Biochemist: The target is a thioredoxin-like fold domain-containing protein from Actinomycetota, possibly one domain of a longer chain. Target sequence: MSSYLLDKESEELLIAVIKNDCPTCQLLIPTLDNLGKAGKVTVVLQDEIDFPSEADWVIDDKELEVSWNLNLDSVPTLLHFKNGREIERTVGWSREEWRKITGDSTLGDDLPEFKPG
The binder is a nanobody, numbered sequentially along its chain. Starting sequence: QVQLQESGGGLVQAGGSLRLSCAASGRIGGILTMGWFRQAPGKEREFVAAINLIGRKTYDADSVKGRFAISRDNAKNTVYLQMNSLKPEDTAVYYCAADTSLWLSVDPNEWDYWGQGTQVTVSS

Co-folded model of the target and the binder:
């Protein structure tokens, strides 16, 4: 039996994890908001960071349970899940890496090429 | 490496309520999904409810929809099954399950971790 309740809709899922006292995370907030509104990313907030959207794709993780279960050790982190399993992650901001993972070749035109997490 | 411990089972009259708890311990990093299955005597283990720990989305089997609700509390890796309007046909051993995949499957063989089960008996 191969019937799944959550869609294999999670065939491709991107998760970005951020927190307030993280300069790179702050830099990425508008980019993440646009990606989320476009249905491309789920954003996980580790604390009281001021994120502009309140939506199903914005996850309150002030208790850090999600972060713990994702084995997070730094932020920002972009995680890529395919077929229910994590296949890659990248820490910090890299325009090239984020474009590759998101499939958005215009992403971050207004951001630096690289900013560590 | 993950241990799941159910509690809250017991004997209850039809129409009554119970709340089951499942606490995960051990090497719980990587657990992304938790859920409940049940097994009545002579039957196969069947899906009851599950929760995606990332998106906090929940799913219920049709047979319990509107009567049972899965949730989790602020304590790490603990889920609950609130069972209301209980019927004799809900009598079963209820098992907590957990998995490292984001996918929710009704197939018990797709779940990696299991508790020992807690008996729920609903009398007429």
């Amino acid at each position: 039996m191969s019937s799944y309740l959550l869609d294999k809709e999670s065939e491709e899922l991107l998760i970005a994890v951020i927190k307030n006292d993280c300069p790179t995370c702050q830099l990425l907030i508008p980019t993440l908001d646009n990606l989320g509104k476009a249905g491309k990313v789920t954003v996980v907030l580790q604390d009281e960071i001021d994120f502009p959207s309140e939506a199903d794709w914005v996850i309150d993780d002030k208790e850090l349970e999600v972060s713990w279960n994702l084995n997070l050790d730094s932020v920002p982190t972009l995680l890529h899940f395919k077929n229910g399993r994590e296949i890659e992650r990248t820490v910090g901001w890299s325009r090239e890496e984020w474009r590759k993972i998101t499939g958005d070749s215009t992403l971050g035109d207004d951001l630096p090429e690289f900013k560590p997490g | 490496q993950v241990q799941l411990q159910e509690s809250g089972g017991g004997l209850v009259q039809a129409g009554g309520s119970l709340r089951l708890s499942c606490a995960a311990s051990g090497r719980i990093g990587g657990i992304l999904t938790m859920g409940w299955f049940r097994q009545a005597p002579g039957k196969e283990r069947e899906f009851v409810a599950a929760i995606n720990l990332i998106g906090r989305k929940t799913y219920d089997a049709d047979s319990v929809k509107g009567r049972f609700a899965i949730s989790r509390d602020n304590a790490k890796n603990t889920v609950y099954l609130q069972m209301n309007s209980l019927k004799p046909e809900d009598t079963a051993v209820y098992y907590c399950a957990a998995d490292t995949s984001l996918w929710l499957s009704v197939d018990p063989n797709e779940w990696d971790y299991w508790g020992q089960g807690t008996q729920v008996t609903v009398s007429s």
Every structure here, and every verdict on binding, comes from computed models of the complex, not from measurement. The first step makes two substitutions, Leu32Met in CDR1 + Ser101Thr in CDR3. Which better describes this variant: a stronger binder than the working design, or a weaker one?

Structural biologist: A weaker one, by prediction, so the starting design remains the working design. There, the binder's Leu32 rests against the target's Asn69 and Phe81, and its Ser101 lies against the target's Arg85. With Met32 and Thr101 the model finds no placement it can trust, so there are no new contacts to compare. Both replacements are mild, and the old contacts don't explain the loss.

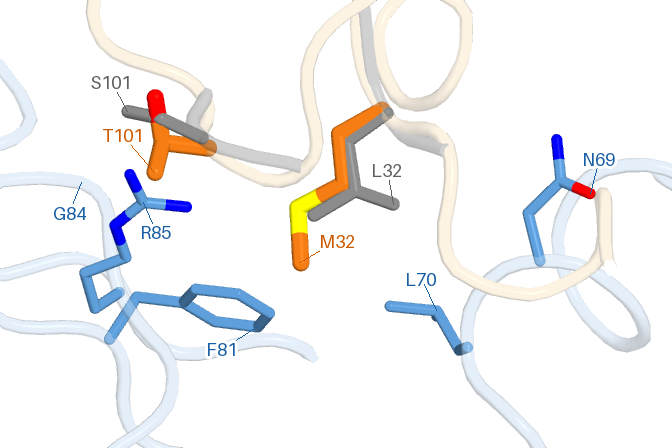
Leu32Met + Ser101Thr laid onto the earlier design's pose, near target residues Asn69, Phe81 and Arg85; old side chains are gray, new ones orange and target residues blue. Dashes in these pictures mark polar contacts in a single prediction; the text follows the consensus of the predictions, so the two can differ.

Biochemist: The next step stays in CDR3, with Leu104Ile + Val106Thr. Does the pair weaken or strengthen binding to the target?

Structural biologist: It is predicted to strengthen it, and both substitutions are carried forward. Leu104 pairs backbone to backbone with the target's Leu5 and packs against Leu6; Ile104 does both with Leu6. Val106 only packs on Leu5, whereas Thr106 pairs through its backbone with Tyr4 and touches Tyr4 and Leu6. Elsewhere, the binder's Arg56 forms a salt bridge with Glu65, Arg72 hydrogen-bonds to Asn69, and Ile54 reaches Val66. The added polar contacts may account for the gain, but the two substitutions can't be separated.

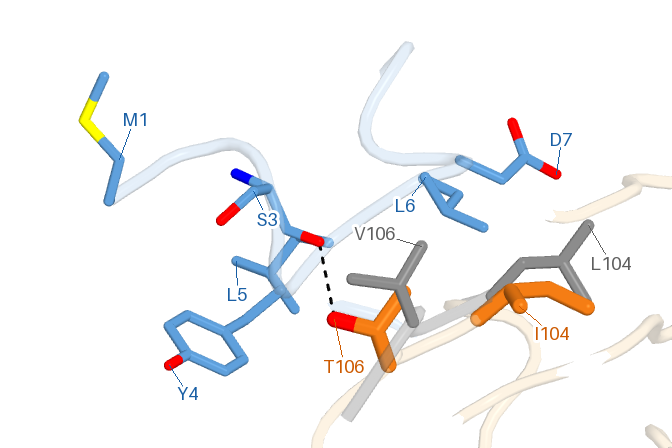
Leu104Ile + Val106Thr beside target residues Tyr4, Leu5 and Leu6.

Biochemist: Now Gly30Leu in CDR1 + Asp99Leu at the start of CDR3. How would you characterise their impact on the bound state?

Structural biologist: The bound state is predicted to be destabilised, and the working design stays as it was. Asp99 forms a salt bridge with the target's Arg85; Leu99 has no steady contact. That loss is a likely contributor, since leucine carries no charge. Position 30 keeps a backbone hydrogen bond to Asn69, but the whole pose shifts: Ile28 leaves Trp68, Leu32 leaves Phe81, and Ile31 loses its own bond to Asn69. New backbone bonds from Gly29 to Glu65 and from Ile54 to Thr42 don't make up for this.

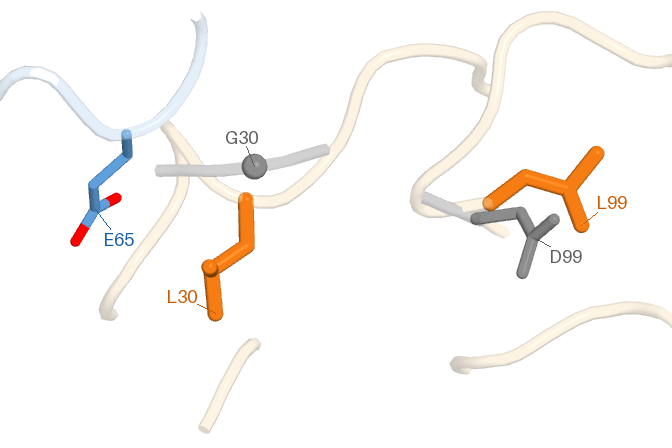
Gly30Leu + Asp99Leu near the target's Glu65, with the old binder laid onto the new pose.

Biochemist: Next come Arg56Lys in CDR2 + Leu102Phe in CDR3. A stronger binder than the working design, or a weaker one?

Structural biologist: Weaker, the model predicts, so neither is kept. Arg56 has a salt bridge with Glu65, while Lys56 merely grazes Asp60. Phe102 holds Leu102's contacts with Phe81 and Gly84 and adds Leu13. Meanwhile Ile54 gives up Leu70 for Ile15. The lost salt bridge is the plainest suspect, though Phe102 can't be cleared.

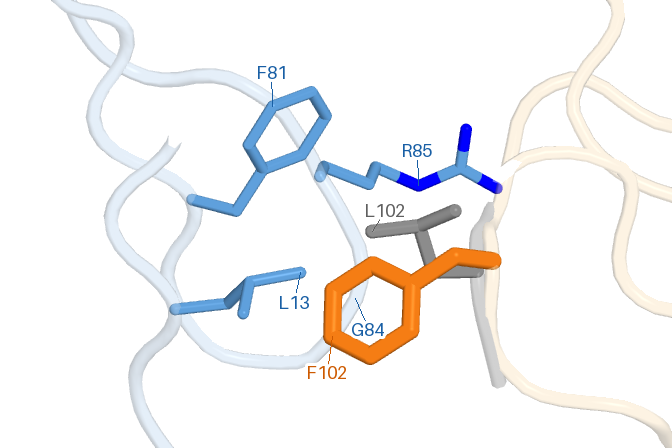
Leu102Phe beside target residues Leu13, Phe81, Gly84 and Arg85.

Biochemist: The following step joins Gly30Glu in CDR1 to Ser105Gly in CDR3. Does that weaken or strengthen binding?

Structural biologist: It is predicted to weaken it greatly, and the working design is unchanged. Gly30 pairs backbone to backbone with Asn69, and the side chain of Ser105 hydrogen-bonds to the backbone of Tyr4. The variant yields no dependable pose. Glycine has no side chain with which to replace serine's hydrogen bond, which may be part of the problem, but Glu30 arrives at the same time.

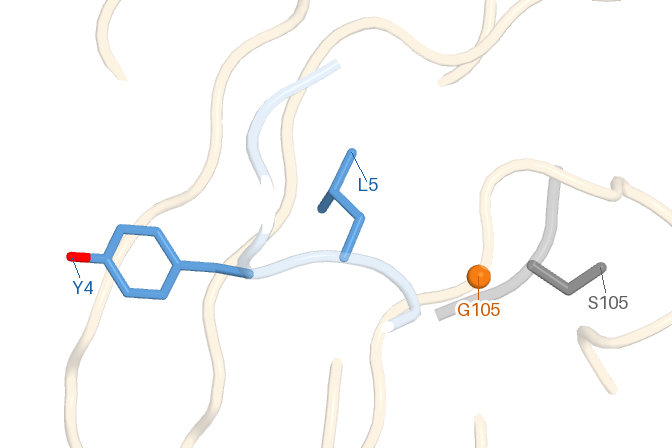
Ser105Gly near target residues Tyr4 and Leu5.

Biochemist: Then Gly30Asn + Ser101Glu, in CDR1 and CDR3. What is their impact on the bound state?

Structural biologist: It is strongly destabilised, according to the prediction, and the pair is dropped. Gly30 sits at Asn69 and Ser101 at Arg85, but the variant's own placement is too uncertain to read. An acidic residue beside Arg85 might be expected to help, so charge doesn't explain the result. One possibility is that a side chain at position 30 crowds the backbone pairing there.

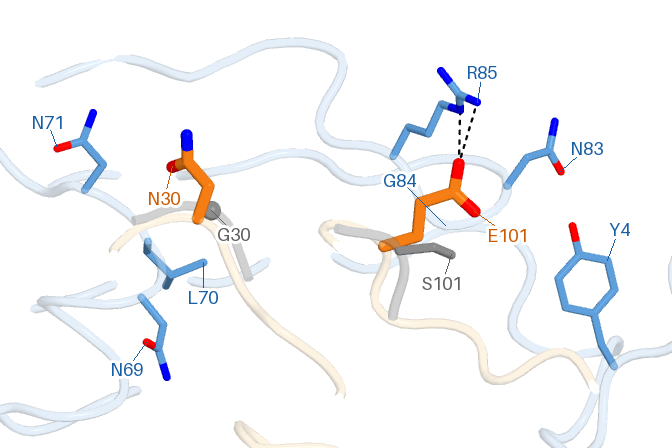
Gly30Asn + Ser101Glu near target residues Asn69, Gly84 and Arg85.

Biochemist: Three substitutions now: Gly30Ser in CDR1 + Ile54Leu in CDR2 + Thr106Leu in CDR3. Is this variant the stronger binder or the weaker one?

Structural biologist: Much the weaker, by prediction, and the working design stands. In it, Ile54 packs on Val66 and Leu70, and Thr106 pairs with the backbone of Tyr4. No reliable pose emerges for the variant. Leucine is as greasy as isoleucine, so lost hydrophobicity can't be the trouble at position 54. Crowding at position 30 again fits, but nothing isolates it.

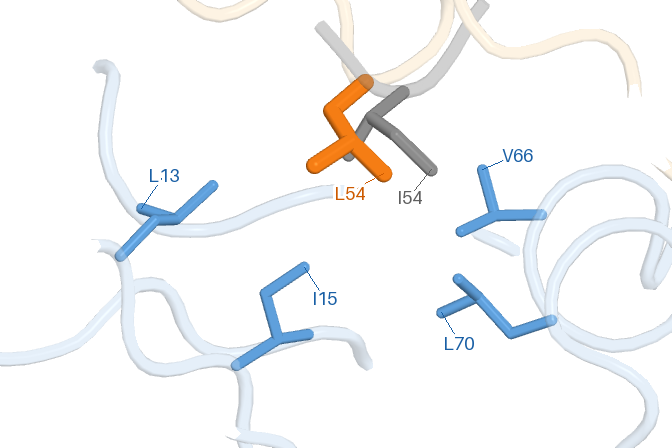
Ile54Leu among target residues Leu13, Ile15, Val66 and Leu70.

Biochemist: Take Ile28Thr in CDR1 + Ser101Asn in CDR3. Do they weaken or strengthen binding?

Structural biologist: They strengthen it, the model predicts, and both join the working design. Ile28 packs on Trp68; Thr28 hydrogen-bonds to it instead. Ser101 touches Arg85, while the larger Asn101 covers both Gly84 and Arg85. There are costs: Ile31 and Arg72 lose hydrogen bonds to Asn69, and Asp99 loses its salt bridge with Arg85. Presumably the new polar fit outweighs them, though the share due to each substitution is unknown.

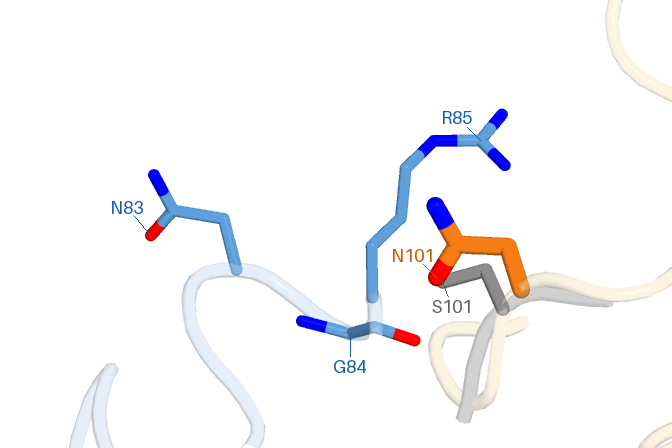
Ser101Asn beside target residues Asn83, Gly84 and Arg85.

Biochemist: Next, Arg56Gly in CDR2 + Trp103Tyr in CDR3. How do they affect the bound state?

Structural biologist: It is essentially unaltered in the prediction, so the working design is retained. Arg56 now only brushes Glu65, and Gly56 touches nothing steadily. Trp103 packs on Leu6, Asn83 and Gly84. Tyr103 keeps the last two, adds Leu5, Asp7 and Lys8, and hydrogen-bonds to the backbone of Ser10. Perhaps little is lost at position 56 because the arginine is doing little in this pose. The extra contacts of Tyr103 bring no predicted gain.

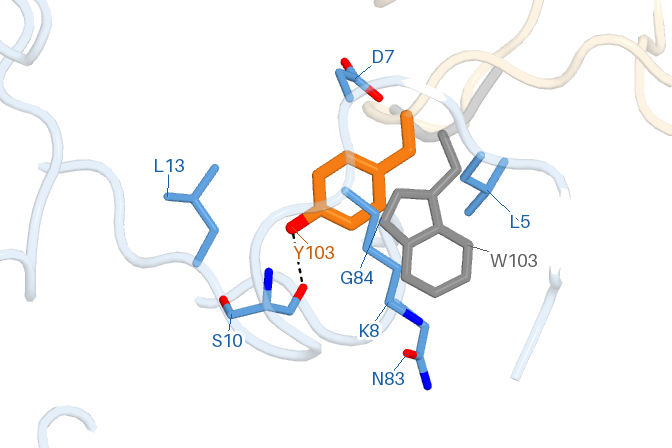
Trp103Tyr beside target residues Asp7, Lys8, Ser10, Asn83 and Gly84.

Biochemist: The next step has one substitution in each CDR: Leu32Val + Tyr59Thr + Asn101Ser. Stronger than the working design, or weaker?

Structural biologist: Far weaker, by prediction, and none is adopted. Leu32 lies on Asn69 and Phe81, Tyr59 on Leu6, and Asn101 on Gly84 and Arg85. The variant has no pose worth trusting. All three replacements are smaller than what they replace, so lost contact surface is a reasonable inference, with no way to rank the three.

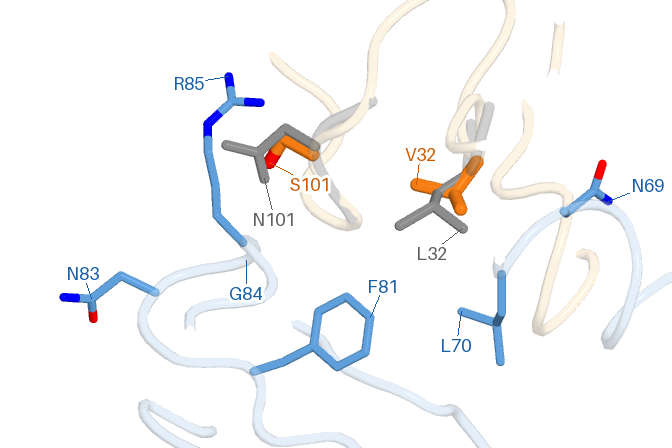
Leu32Val + Asn101Ser near target residues Asn69, Phe81, Gly84 and Arg85.

Biochemist: Now Thr28Leu in CDR1 + Asn52Asp in CDR2 + Thr106Arg in CDR3. Is binding weakened or strengthened?

Structural biologist: Weakened, the model predicts, so the working design holds. Thr28 hydrogen-bonds to Trp68, which leucine's side chain can't do; Leu28 just skims Trp68 and Asn69. Asn52 has only a glancing touch on Leu6, and Asp52 has none. Arg106 does gain packing on Leu5, where Thr106 has no steady contact, and Ile31 recovers its backbone bond to Asn69. The missing bond at Trp68 is a plausible cause, not a proven one.

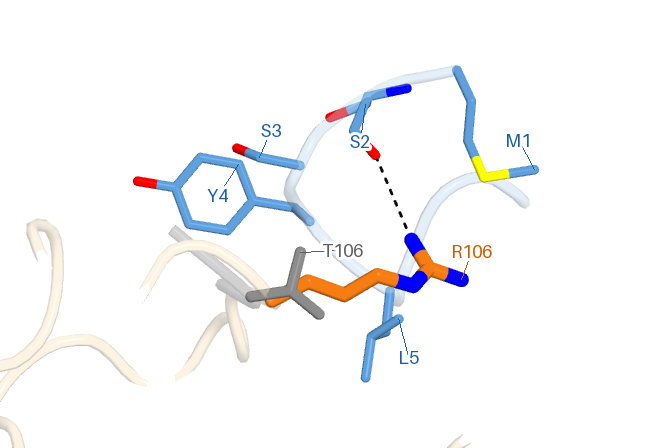
Thr106Arg near target residues Ser3, Tyr4 and Leu5.

Biochemist: Two CDR3 substitutions follow, Thr100Glu + Trp103Leu. What do they do to the bound state?

Structural biologist: It is predicted to hold steady, neither better nor worse, and the working design is kept. Thr100 hydrogen-bonds to Arg85, but Glu100 only skirts Gly84 and Arg85. Leu103 keeps Asn83 and Gly84 and exchanges Leu6 for Tyr4 and Ser10. Ser105 and Thr106 also gain hydrogen bonds at Ser3, which may offset the one lost at Arg85.

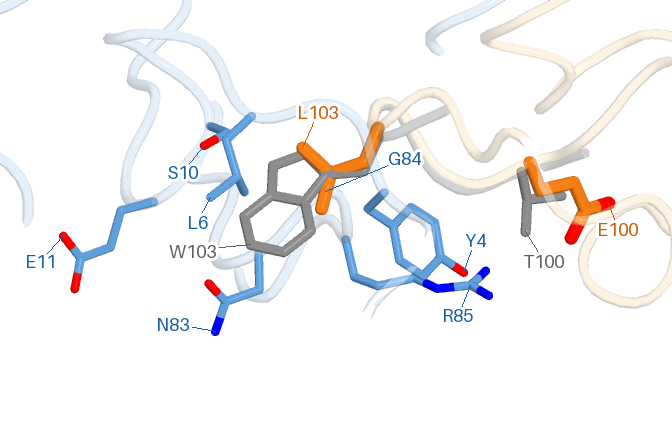
Thr100Glu + Trp103Leu beside target residues Tyr4, Ser10, Asn83, Gly84 and Arg85.

Biochemist: Consider Gly30Thr in CDR1 + Tyr59Phe in CDR2 + Thr106Tyr in CDR3. Does this give a stronger binder or a weaker one?

Structural biologist: A much weaker one, as predicted, and the working design is untouched. Gly30 pairs with the backbone of Asn69, Tyr59 packs on Leu6, and Thr106 has no steady partner. The model can't place the variant with confidence. Phenylalanine could still pack on Leu6, so the contacts don't explain a problem at position 59. A side chain crowding position 30 remains a possible reason.

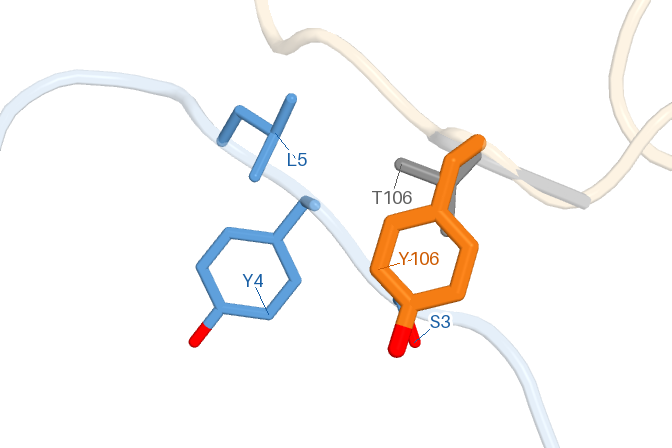
Thr106Tyr laid onto the earlier design's pose, near target residues Ser3, Tyr4 and Leu5.

Biochemist: Next, two neighbours in CDR2, Leu53Phe + Ile54Val. Do they weaken or strengthen binding?

Structural biologist: They are predicted to weaken it, and the working design carries on. Phe53 packs on Asn69, where Leu53 only grazes it and Val66. Ile54 packs on Val66 and Leu70, but Val54 packs on Ile15 instead. Valine is the smaller side chain, so it may fill that greasy patch less well. Thr106 gains a hydrogen bond to the backbone of Ser3, without rescuing the variant.

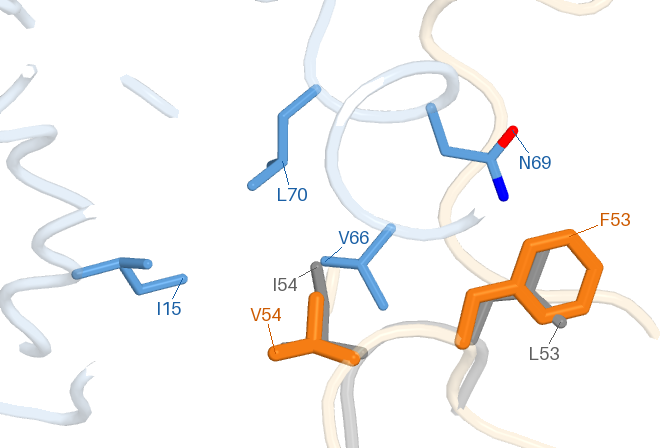
Leu53Phe + Ile54Val among target residues Ile15, Val66, Asn69 and Leu70.

Biochemist: Then Gly29Pro in CDR1 + Trp103Asp in CDR3. How is the bound state affected?

Structural biologist: The prediction has it destabilised, and both are set aside. Trp103 packs on Leu6, Asn83 and Gly84. Asp103 gives those up for Lys8 and a hydrogen bond to the backbone of Glu9. Around Pro29, light touches on Trp68 and Asn69 vanish, as does Thr28's hydrogen bond to Trp68. Arg56 and Thr106 pick up hydrogen bonds to the backbones of Asp60 and Tyr4. A small, charged aspartate probably can't replace the greasy surface of tryptophan, though Pro29 may share the blame.

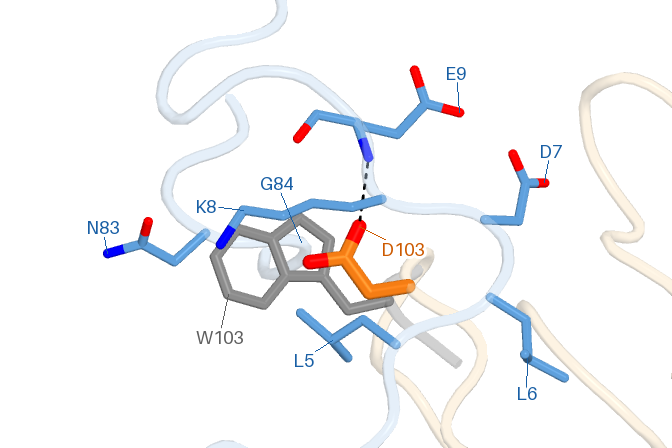
Trp103Asp beside target residues Lys8, Glu9, Asn83 and Gly84.

Biochemist: And Gly55Thr in CDR2 + Trp103Leu + Glu110Asp in CDR3: a stronger binder than the working design, or a weaker one?

Structural biologist: A stronger one, by prediction, and all three are carried forward. Leu103 packs on Ser10, Glu11, Asn83 and Gly84. Thr55 lightly touches Leu13 and Ile59, where Gly55 reaches only Ile59. Asp110 trades packing on Ser2 for a faint touch on Tyr4. Elsewhere, Lys57 forms a salt bridge with Glu9, Arg56 hydrogen-bonds to the backbone of Asp60, and Ile31 regains its backbone bond to Asn69. The new pairing of opposite charges may help, but credit can't be divided among the three.

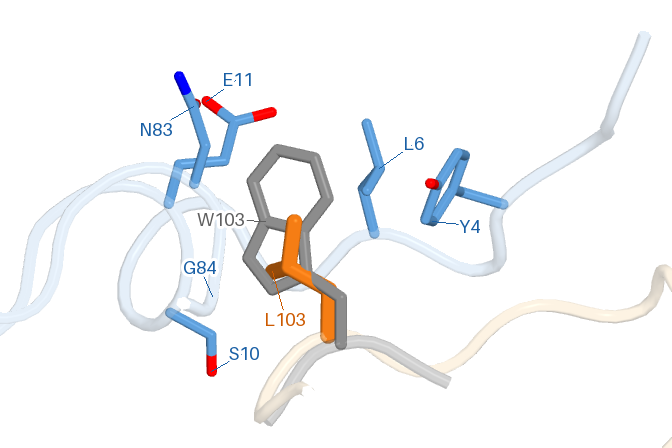
Trp103Leu beside target residues Leu6, Ser10, Glu11, Asn83 and Gly84.

Biochemist: So which design is best overall?

Structural biologist: This one, predicted to bind far more strongly than the starting design. It combines Ile28Thr, Gly55Thr, Ser101Asn, Trp103Leu, Leu104Ile, Val106Thr and Glu110Asp. Best design: QVQLQESGGGLVQAGGSLRLSCAASGRTGGILTMGWFRQAPGKEREFVAAINLITRKTYDADSVKGRFAISRDNAKNTVYLQMNSLKPEDTAVYYCAADTNLLISTDPNDWDYWGQGTQVTVSS

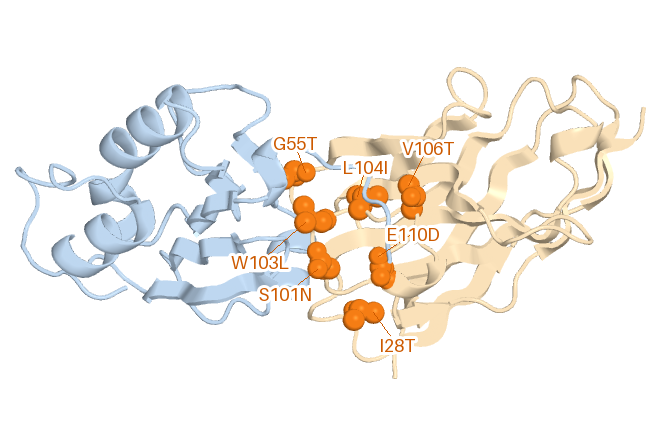
The whole final complex, with the target pale blue, the binder pale orange and the side chains that differ from the start shown as orange spheres.

Biochemist: What does this target want from a binder?

Structural biologist: The predictions favor these choices, though most substitutions were tried in company, so the lessons are tentative.

In CDR1, keep Gly30 against Asn69: every variant with a side chain there is predicted to be weaker. Thr28 suits Trp68 through a hydrogen bond. Keep Leu32 on Asn69 and Phe81, since the variants with methionine or valine fare worse.

In CDR2, Ile54 fits the greasy patch of Val66 and Leu70, and neither leucine nor valine appears in a better variant. Keep Tyr59, which in the final model packs on and hydrogen-bonds to Asp7. Positive side chains suit the acidic surroundings: Lys57 meets Glu9 and Arg72 meets Glu65. Arg56 is less clear-cut, because the glycine variant matches the working design of its step.

In CDR3, Asn101 suits Gly84 and Arg85, and Leu102 covers Phe81 and Gly84. Position 103 accepts tryptophan, tyrosine or leucine, but the aspartate variant is weaker, so a sizeable, uncharged side chain looks safest. Ser105 is worth keeping, given the poor showing of the glycine variant. So is Thr106, since the variants with leucine, arginine or tyrosine all do worse.

Above all, avoid adding bulk at position 30, trimming the side chains that cover the target, or counting new contacts as proof of better binding.